The target is an RCK C-terminal domain-containing protein: MRNLAQILREMRSINEIMSITASTSVLLGDKNLAKVVVELHEKLKHVRDEAYRLLFGLRGIKKDVLITITDIVENISDMADSAEDMANLVIRGKELHPTLRSVLDEEERRAFLVQIKHGPLVGRSLMELNLETKAGVRVLAIKRGERWMISPAGKEKLRENDLLLCVGKEKGKDLLKKAIAGTVKI

Our starting binder is a nanobody: EVQLVESGGGLVQAGGSLRLSCAASGRTFLLNSMGWFRQAPGKERTFVARISLLGFRTYYADSVKGRFTISRDNAKNTVYLQMNSLKPEDTAIYYCAAYQYFALGGKYIYWGQGTQVTVSS

Predicted starting complex, target first:
Amino acid sequence: MRNLAQILREMRSINEIMSITASTSVLLGDKNLAKVVVELHEKLKHVRDEAYRLLFGLRGIKKDVLITITDIVENISDMADSAEDMANLVIRGKELHPTLRSVLDEEERRAFLVQIKHGPLVGRSLMELNLETKAGVRVLAIKRGERWMISPAGKEKLRENDLLLCVGKEKGKDLLKKAIAGTVKI
Amino acid sequence: EVQLVESGGGLVQAGGSLRLSCAASGRTFLLNSMGWFRQAPGKERTFVARISLLGFRTYYADSVKGRFTISRDNAKNTVYLQMNSLKPEDTAIYYCAAYQYFALGGKYIYWGQGTQVTVSS
Repeated sequence: MRNLAQILREMRSINEIMSITASTSVLLGDKNLAKVVVELHEKLKHVRDEAYRLLFGLRGIKKDVLITITDIVENISDMADSAEDMANLVIRGKELHPTLRSVLDEEERRAFLVQIKHGPLVGRSLMELNLETKAGVRVLAIKRGERWMISPAGKEKLRENDLLLCVGKEKGKDLLKKAIAGTVKI
Repeated sequence: EVQLVESGGGLVQAGGSLRLSCAASGRTFLLNSMGWFRQAPGKERTFVARISLLGFRTYYADSVKGRFTISRDNAKNTVYLQMNSLKPEDTAIYYCAAYQYFALGGKYIYWGQGTQVTVSS
């Protein structure tokens, strides 16, 4: 059973991932990224419900502490709602207002999806690959089968057919794609 | 850094209307949910209304639902609170708030200086 701090950290991580992914989906018109935002929002809702069940099951907690934690949970949820609203524009083929679009476009890093194929990265851990230093790429989440692994640990080893949700610049994305294909060595 | 400047407060008779404005600095402010809170003398600050980043979601305290309307104009970096059918119990200092789009490791609500609304009977 997870404690409240672990649950809040996961909520924060999911929200950060949703925000970056939603922004990229709008800028590129990428419906696949937008659908990932919706999937992650459902995961966030379940984690939020876990937080509330734990919080309101605590005995002897001071009202001020309870109010503060509830405010944190609701703030994260409100931010996640906004990320999903952006994703839903993309899914429905709607445009974001140009002024908002221009603010999002100031961030050079973009979310992207890459699938791990049979090849040289299978069986290597995220720590061993060290993509952030070598390519400027951070792995935000891994979809393995039907489940999303949020903020995977450095010891996590890549498997064939893993879908990686990453953030980075275009050069880093290209380098990672080549490494997956085996045309460059990382 | 976000700065919020409220305006539009004043003295009004019961049943009247006021429109509060909150001008925000900086383009990154557009990536925030925006809200209004109020504080009556001797009481704690309480929630009034909130609007999401894209304006698709609005939330209201029960005491103002149906009478107050929150809106935003992202081209002007401004959020508004239209207050209709004002009552003496609406008398308070009204504060604009910005909920910063997620940032690692902190409380990210920014407050304006407040604007006084006084509703006379």

We number each chain sequentially, without an antibody scheme. All structures and outcomes here are computer predictions of binding, and none is measured.

The site is mostly helical. In the starting design, the nanobody's CDR2 loop reaches an acidic stretch, where R50 pairs with target D78 and R57 with target D81, E84 and D85. Binder L30, L31, L54 and F56 cover a hydrophobic surface that includes target M86, L89, L96, L100 and V103.

## Mutant 1

We begin with F56Y, L104G and K107A, which together are predicted to be beneficial. Binder residue 56 lies against target D85 and L89 with either ring. Residue 104 has no stable contact before or after, and A107 only grazes target M79.

Elsewhere, binder N32 gains contacts with target M79 and S82, and L53 with target L100, while L31 leaves target V103. Smaller CDR3 side chains may let the nanobody settle differently, but we cannot credit any one replacement. All three go forward.

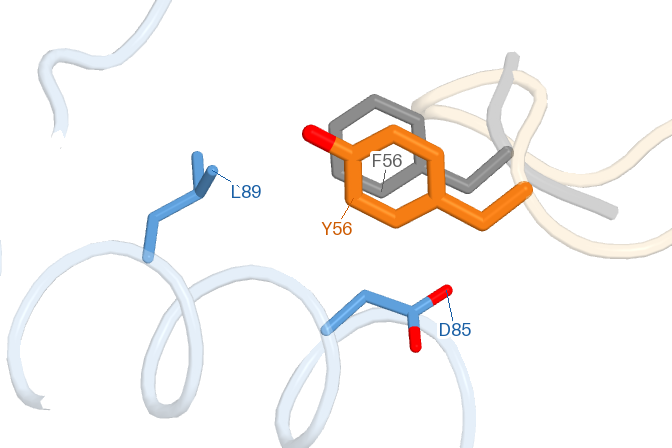
F56Y beside target D85 and L89, with the old side chain gray, the new one orange and target residues blue. In every panel, a dashed line is a polar contact in that particular model; the text follows the consensus of the predictions, so the two can differ.

## Mutant 2

With N32D, Y56E and Y101H, the modelled interaction gets much weaker. In the best design so far, N32 hydrogen-bonds to target S82, Y56 rests on target D85 and L89, and Y101 meets target S19. The mutant cannot be placed reliably, plausibly because two new negative charges face an acidic surface.

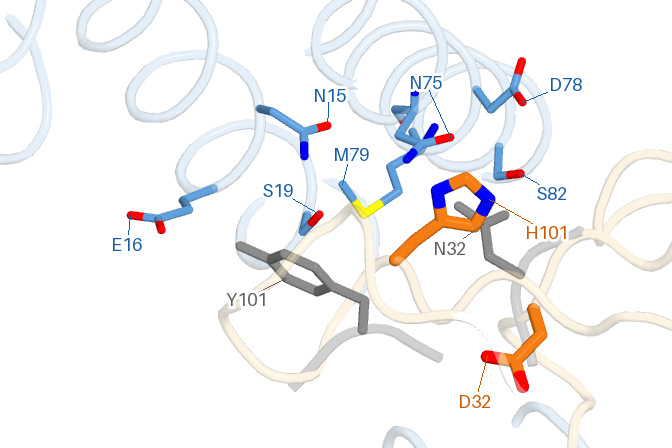
Y101H and N32D, overlaid on the earlier pose, near target S19, D78, M79 and S82.

## Mutant 3

Next come R27L, Y59N and G106V, a set computed to be strongly unfavorable. Beforehand, R27 only brushes target E106, Y59 only brushes target D81, and G106 has no lasting partner. Such light contacts do not explain why the mutant lacks a convincing binding mode.

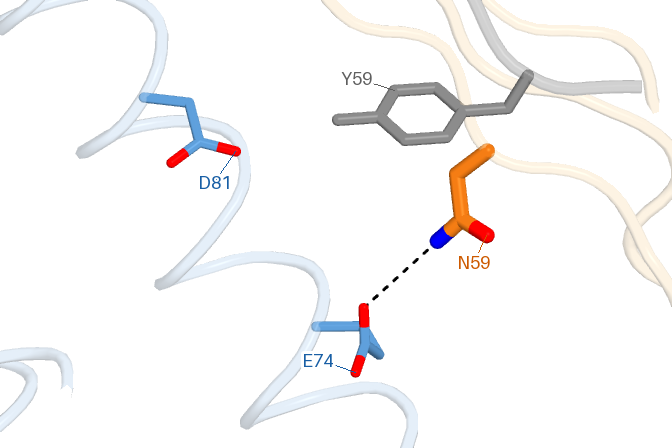
Y59N with target E74 and D81.

## Mutant 4

Combining R57M, Y99I and G105A is predicted to be highly deleterious. Methionine cannot form the salt bridges that R57 makes to target D81, E84 and D85. Since Y99 just skims target N75 and G105 has no steady contact, the lost charge is our likeliest suspect, though there is no dependable new structure to check.

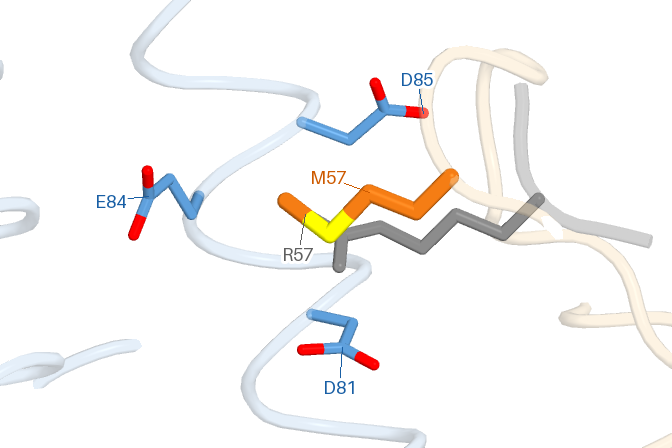
R57M facing target D81, E84 and D85.

## Mutant 5

The mutant carrying L53F, R57Y and Y59F is expected to be a far weaker binder. Its placement is uncertain, but tyrosine also leaves the target's acidic cluster without its partner at 57. Phenylalanine adds bulk where L53 fits against target S82 and L100, and residue 59 loses a hydroxyl near target D81.

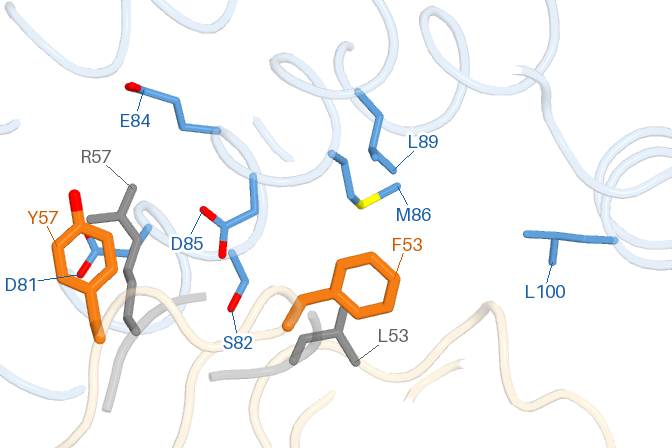
R57Y and L53F among target D81, S82, E84, D85 and L100.

## Mutant 6

Now take L30N, N32S and Y59F. The modelled interaction weakens sharply, and no clear pose emerges. L30 sits on target L100 and V103, a greasy patch that probably suits asparagine poorly. Serine may also fall short of target M79 and S82, which N32 reaches, while residue 59 has little contact to lose.

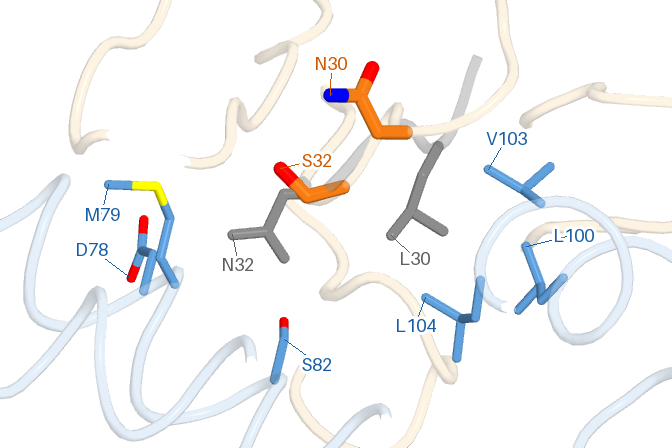
N32S and L30N, superimposed on the earlier pose, with target M79, S82, L100 and V103.

## Mutant 7

S52E, L54I and Y56N, all in CDR2, are computed to be very unfavorable. Lacking a trustworthy pose, we reason from the old one. S52 lies near target S82 and D85, where glutamate could be repelled. L54 nestles among target D85, M86, L89 and L96, so its shape may matter, and asparagine at 56 removes the neighboring ring.

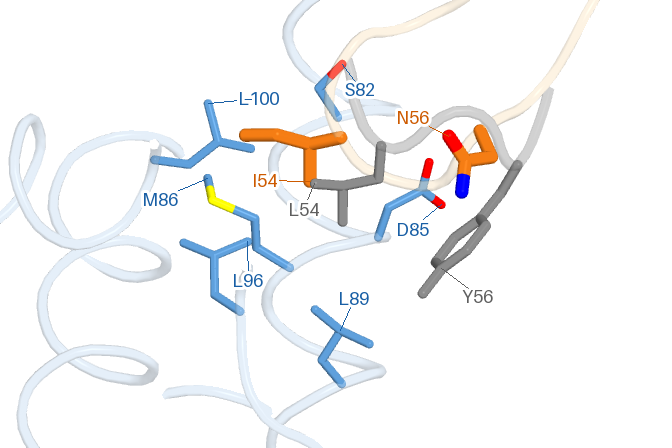
L54I and Y56N, laid onto the earlier pose, with target D85, M86, L89 and L96.

## Mutant 8

Here we have a single replacement, N32R, and the modelled interaction gets stronger. N32 touches target M79 and hydrogen-bonds to target S82, yet the arginine holds no steady contact at all.

Instead, the pose shifts. Binder L30 gains target T99, and L31 gains target L100 and V103, while binder L53 and N74 let go of target L100. The benefit may come from this reseating of CDR1, or from added positive charge near an acidic surface. R32 joins the best design so far.

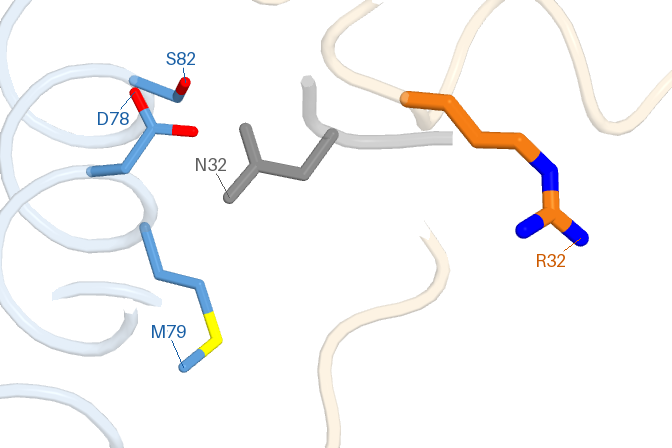
N32R with target D78, M79 and S82.

## Mutant 9

L54H, Y101H and F102W are predicted to be severely deleterious, leaving the complex poorly defined. Histidine brings polarity into the largely hydrophobic niche of L54. In the shifted pose, Y101 lies against target N75, D78 and M79 and hydrogen-bonds to that aspartate, which a shorter ring may not reach. F102 has only a glancing contact with target M79.

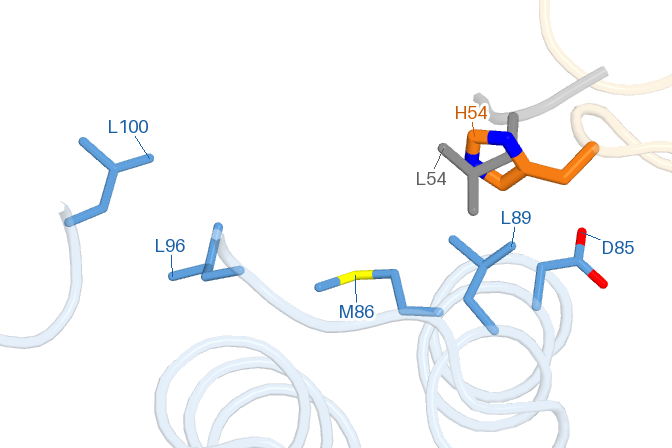
L54H amid target D85, M86, L89 and L96.

## Mutant 10

With R27Q, S52T and R57F, we expect a much weaker binder. No reliable pose is found, perhaps because two sets of salt bridges go at once: R27 with target E106, and R57 with target D81, E84 and D85. Threonine also adds a methyl group close to target S82.

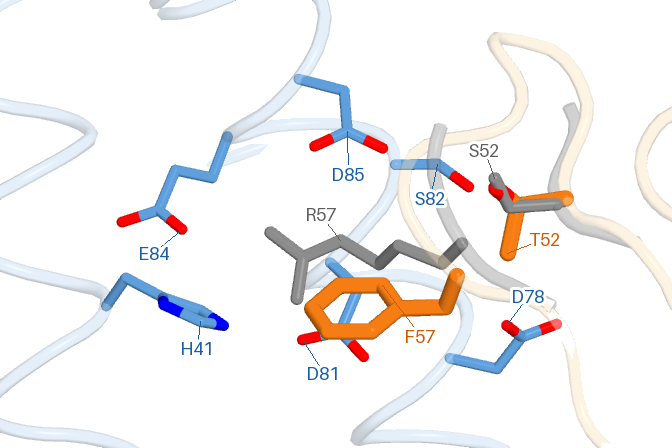
R57F and S52T, overlaid on the earlier pose, near target D81, S82, E84 and D85.

## Mutant 11

The pair Y56N and G105Q is computed to be strongly unfavorable, with no settled binding mode. The ring covering target D85 and L89 disappears. In the best design so far, the backbone of G105 hydrogen-bonds to target N75, and a side chain there could disturb that close approach.

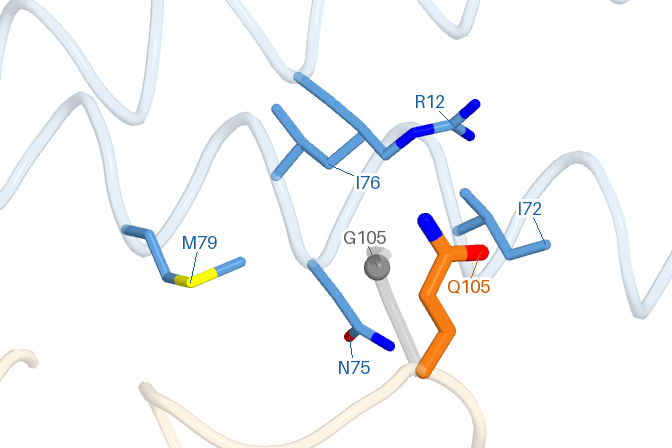
G105Q, placed on the earlier pose, with target R12, I72, N75 and M79.

## Mutant 12

Y101H and A107Q make the modelled interaction much weaker. This time we can inspect the new contacts. H101 still touches target N75 and M79, but loses both the packing and the hydrogen bond with target D78. Q107 now leans on target N75, and binder A75 on target H97, apparently without making up the loss.

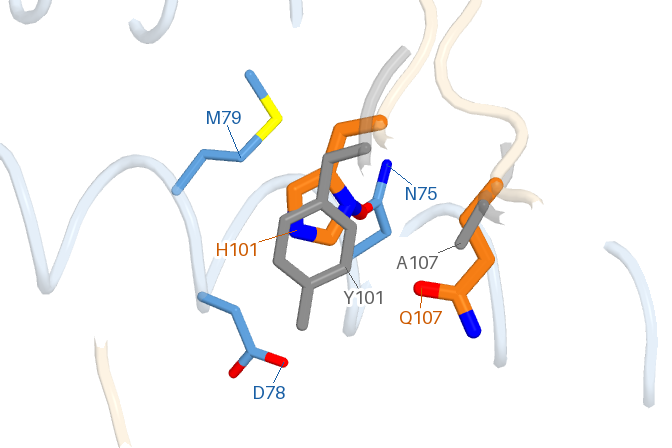
Y101H and A107Q beside target N75, D78 and M79.

## Mutant 13

The prediction for L31F, S33G and L53Y is highly deleterious. Rings replace the leucines at 31, against target L100 and V103, and at 53, against target S82. Glycine removes the hydroxyl of S33, a residue that hydrogen-bonds to target D78. Crowding or lost bonding could each explain why the pose becomes uncertain.

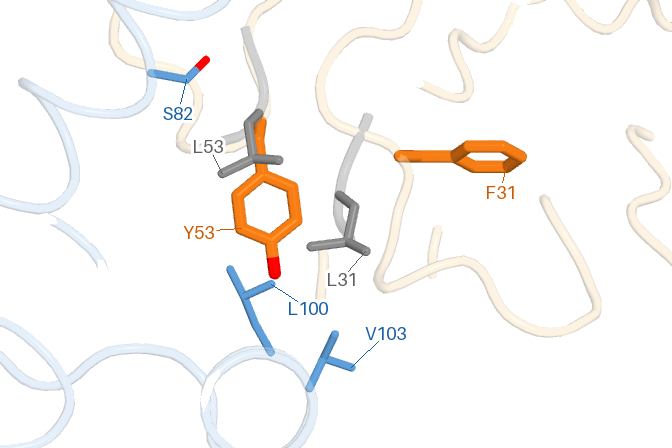
L31F and L53Y, superimposed on the earlier pose, with target S82, L100 and V103.

## Mutant 14

L31I alone is expected to give a far weaker binder. Leucine rests on target L100 and V103, whereas its isomer yields no credible pose. Isoleucine is similarly hydrophobic but branches nearer the backbone, which suggests that this position is sensitive to shape.

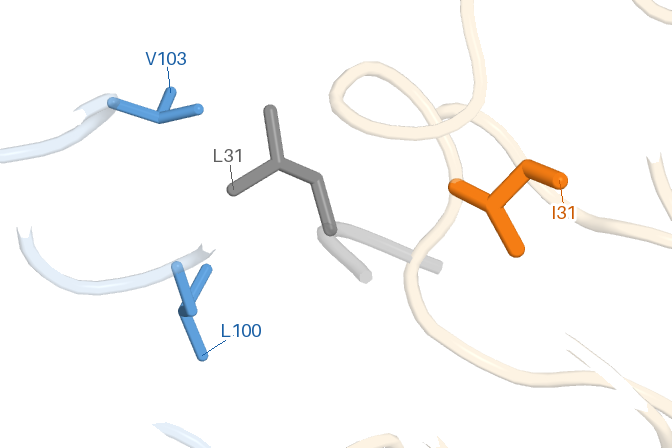
L31I, laid onto the earlier pose, next to target L100 and V103.

## Mutant 15

Y56F and A107K restore two starting residues and are computed to be favorable. Phenylalanine keeps the contacts with target D85 and L89, so the hydroxyl seems dispensable. Lysine lies against target N75, which alanine hardly reaches, and its charge may suit the acidic site. We keep both.

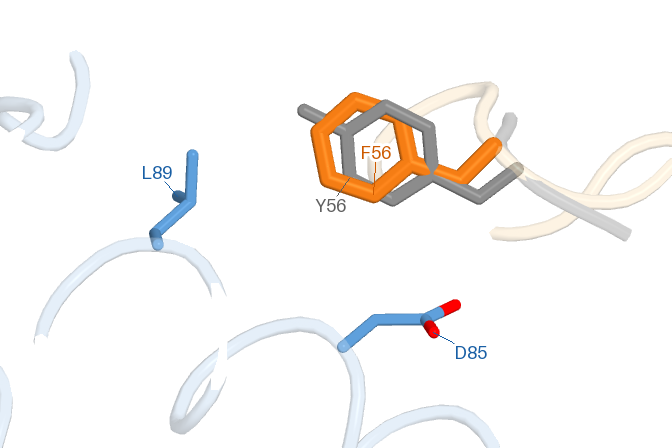
Y56F against target D85 and L89.

## Mutant 16

Together, L31Y, G104W and G105I are predicted to be severely deleterious, and the nanobody has no clear placement. The backbones of G104 and G105 hydrogen-bond to target R12 and N75, respectively, an arrangement that bulky side chains may prevent. Tyrosine also replaces the leucine fitted against target L100 and V103.

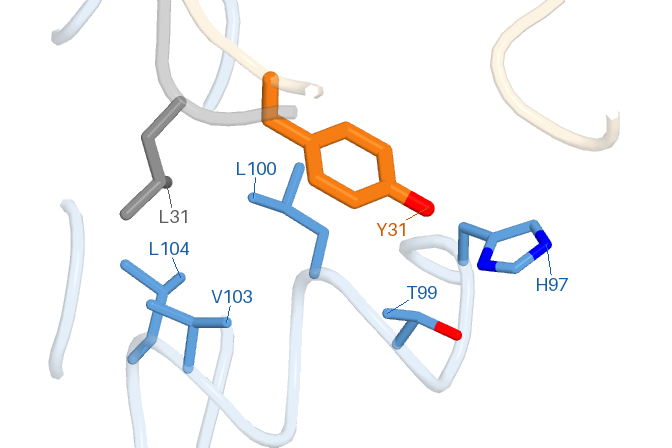
L31Y, overlaid on the earlier pose, near target T99, L100, V103 and L104.

## Mutant 17

With L31K and R57F, the modelled interaction becomes far weaker. The pose is unresolved, but the chemistry looks mismatched twice: a charge arrives at hydrophobic target L100 and V103, and a charge is withdrawn from acidic target D81, E84 and D85.

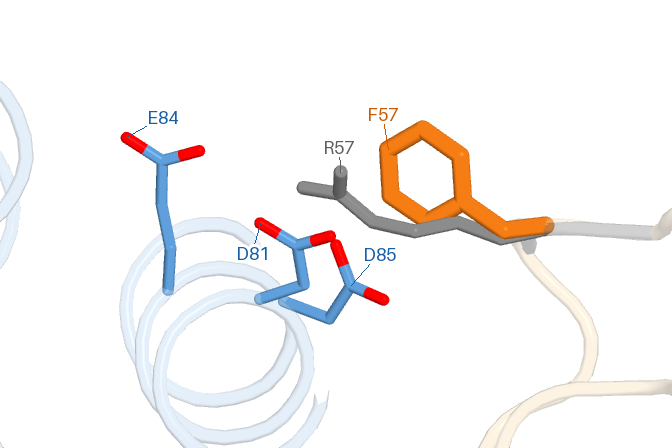
R57F, placed on the earlier pose, facing target D81, E84 and D85.

## Mutant 18

K107A by itself is computed to be unfavorable. The contact with target N75 dwindles to a graze, suggesting that lysine contributes to the gain in mutant 15. The same replacement appears in mutant 1, where its companions may mask a cost or the earlier pose may have no use for lysine. K107 stays.

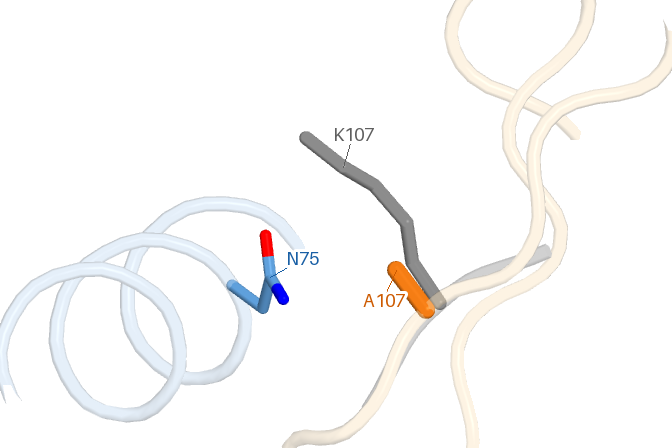
K107A beside target N75.

## What the predictions favor

The best design overall is mutant 15: EVQLVESGGGLVQAGGSLRLSCAASGRTFLLRSMGWFRQAPGKERTFVARISLLGFRTYYADSVKGRFTISRDNAKNTVYLQMNSLKPEDTAIYYCAAYQYFAGGGKYIYWGQGTQVTVSS

It differs from the start only by N32R and L104G, yet is expected to be a much stronger binder. Confidence in its modelled interface is moderate.

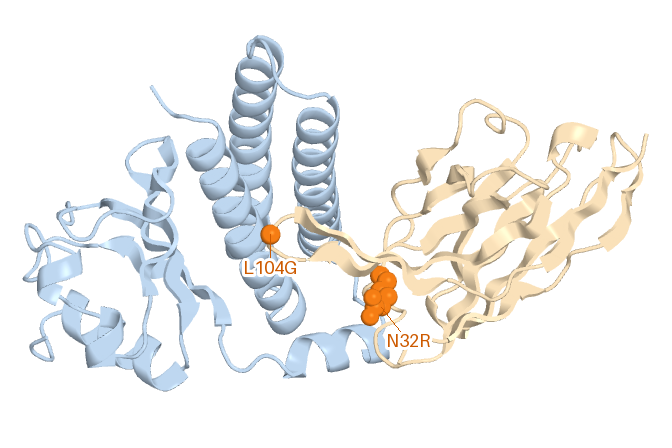
The final complex, with the target pale blue, the binder pale orange and side chains that differ from the start as orange spheres.

So what does this target want? At its acidic residues, the predictions favor positive partners: binder R57 for target D81, E84 and D85, R50 for target D78, and R27 for target E106. They also favor arginine at 32, despite its lack of a fixed partner. On the hydrophobic surface, they favor binder leucines at 30, 31, 53 and 54 and an aromatic ring at 56. In CDR3, they favor Y101 reaching target D78, glycines at 104 and 105 for backbone hydrogen bonds, and K107 against target N75.

Most of these preferences are inferred from combined replacements, with only 31, 32 and 107 tested alone. Within that limit, the predictions argue against adding acids opposite the acidic stretch, removing the charge at 57, enlarging the two glycines, or exchanging the interface leucines for polar, bulkier or differently branched residues.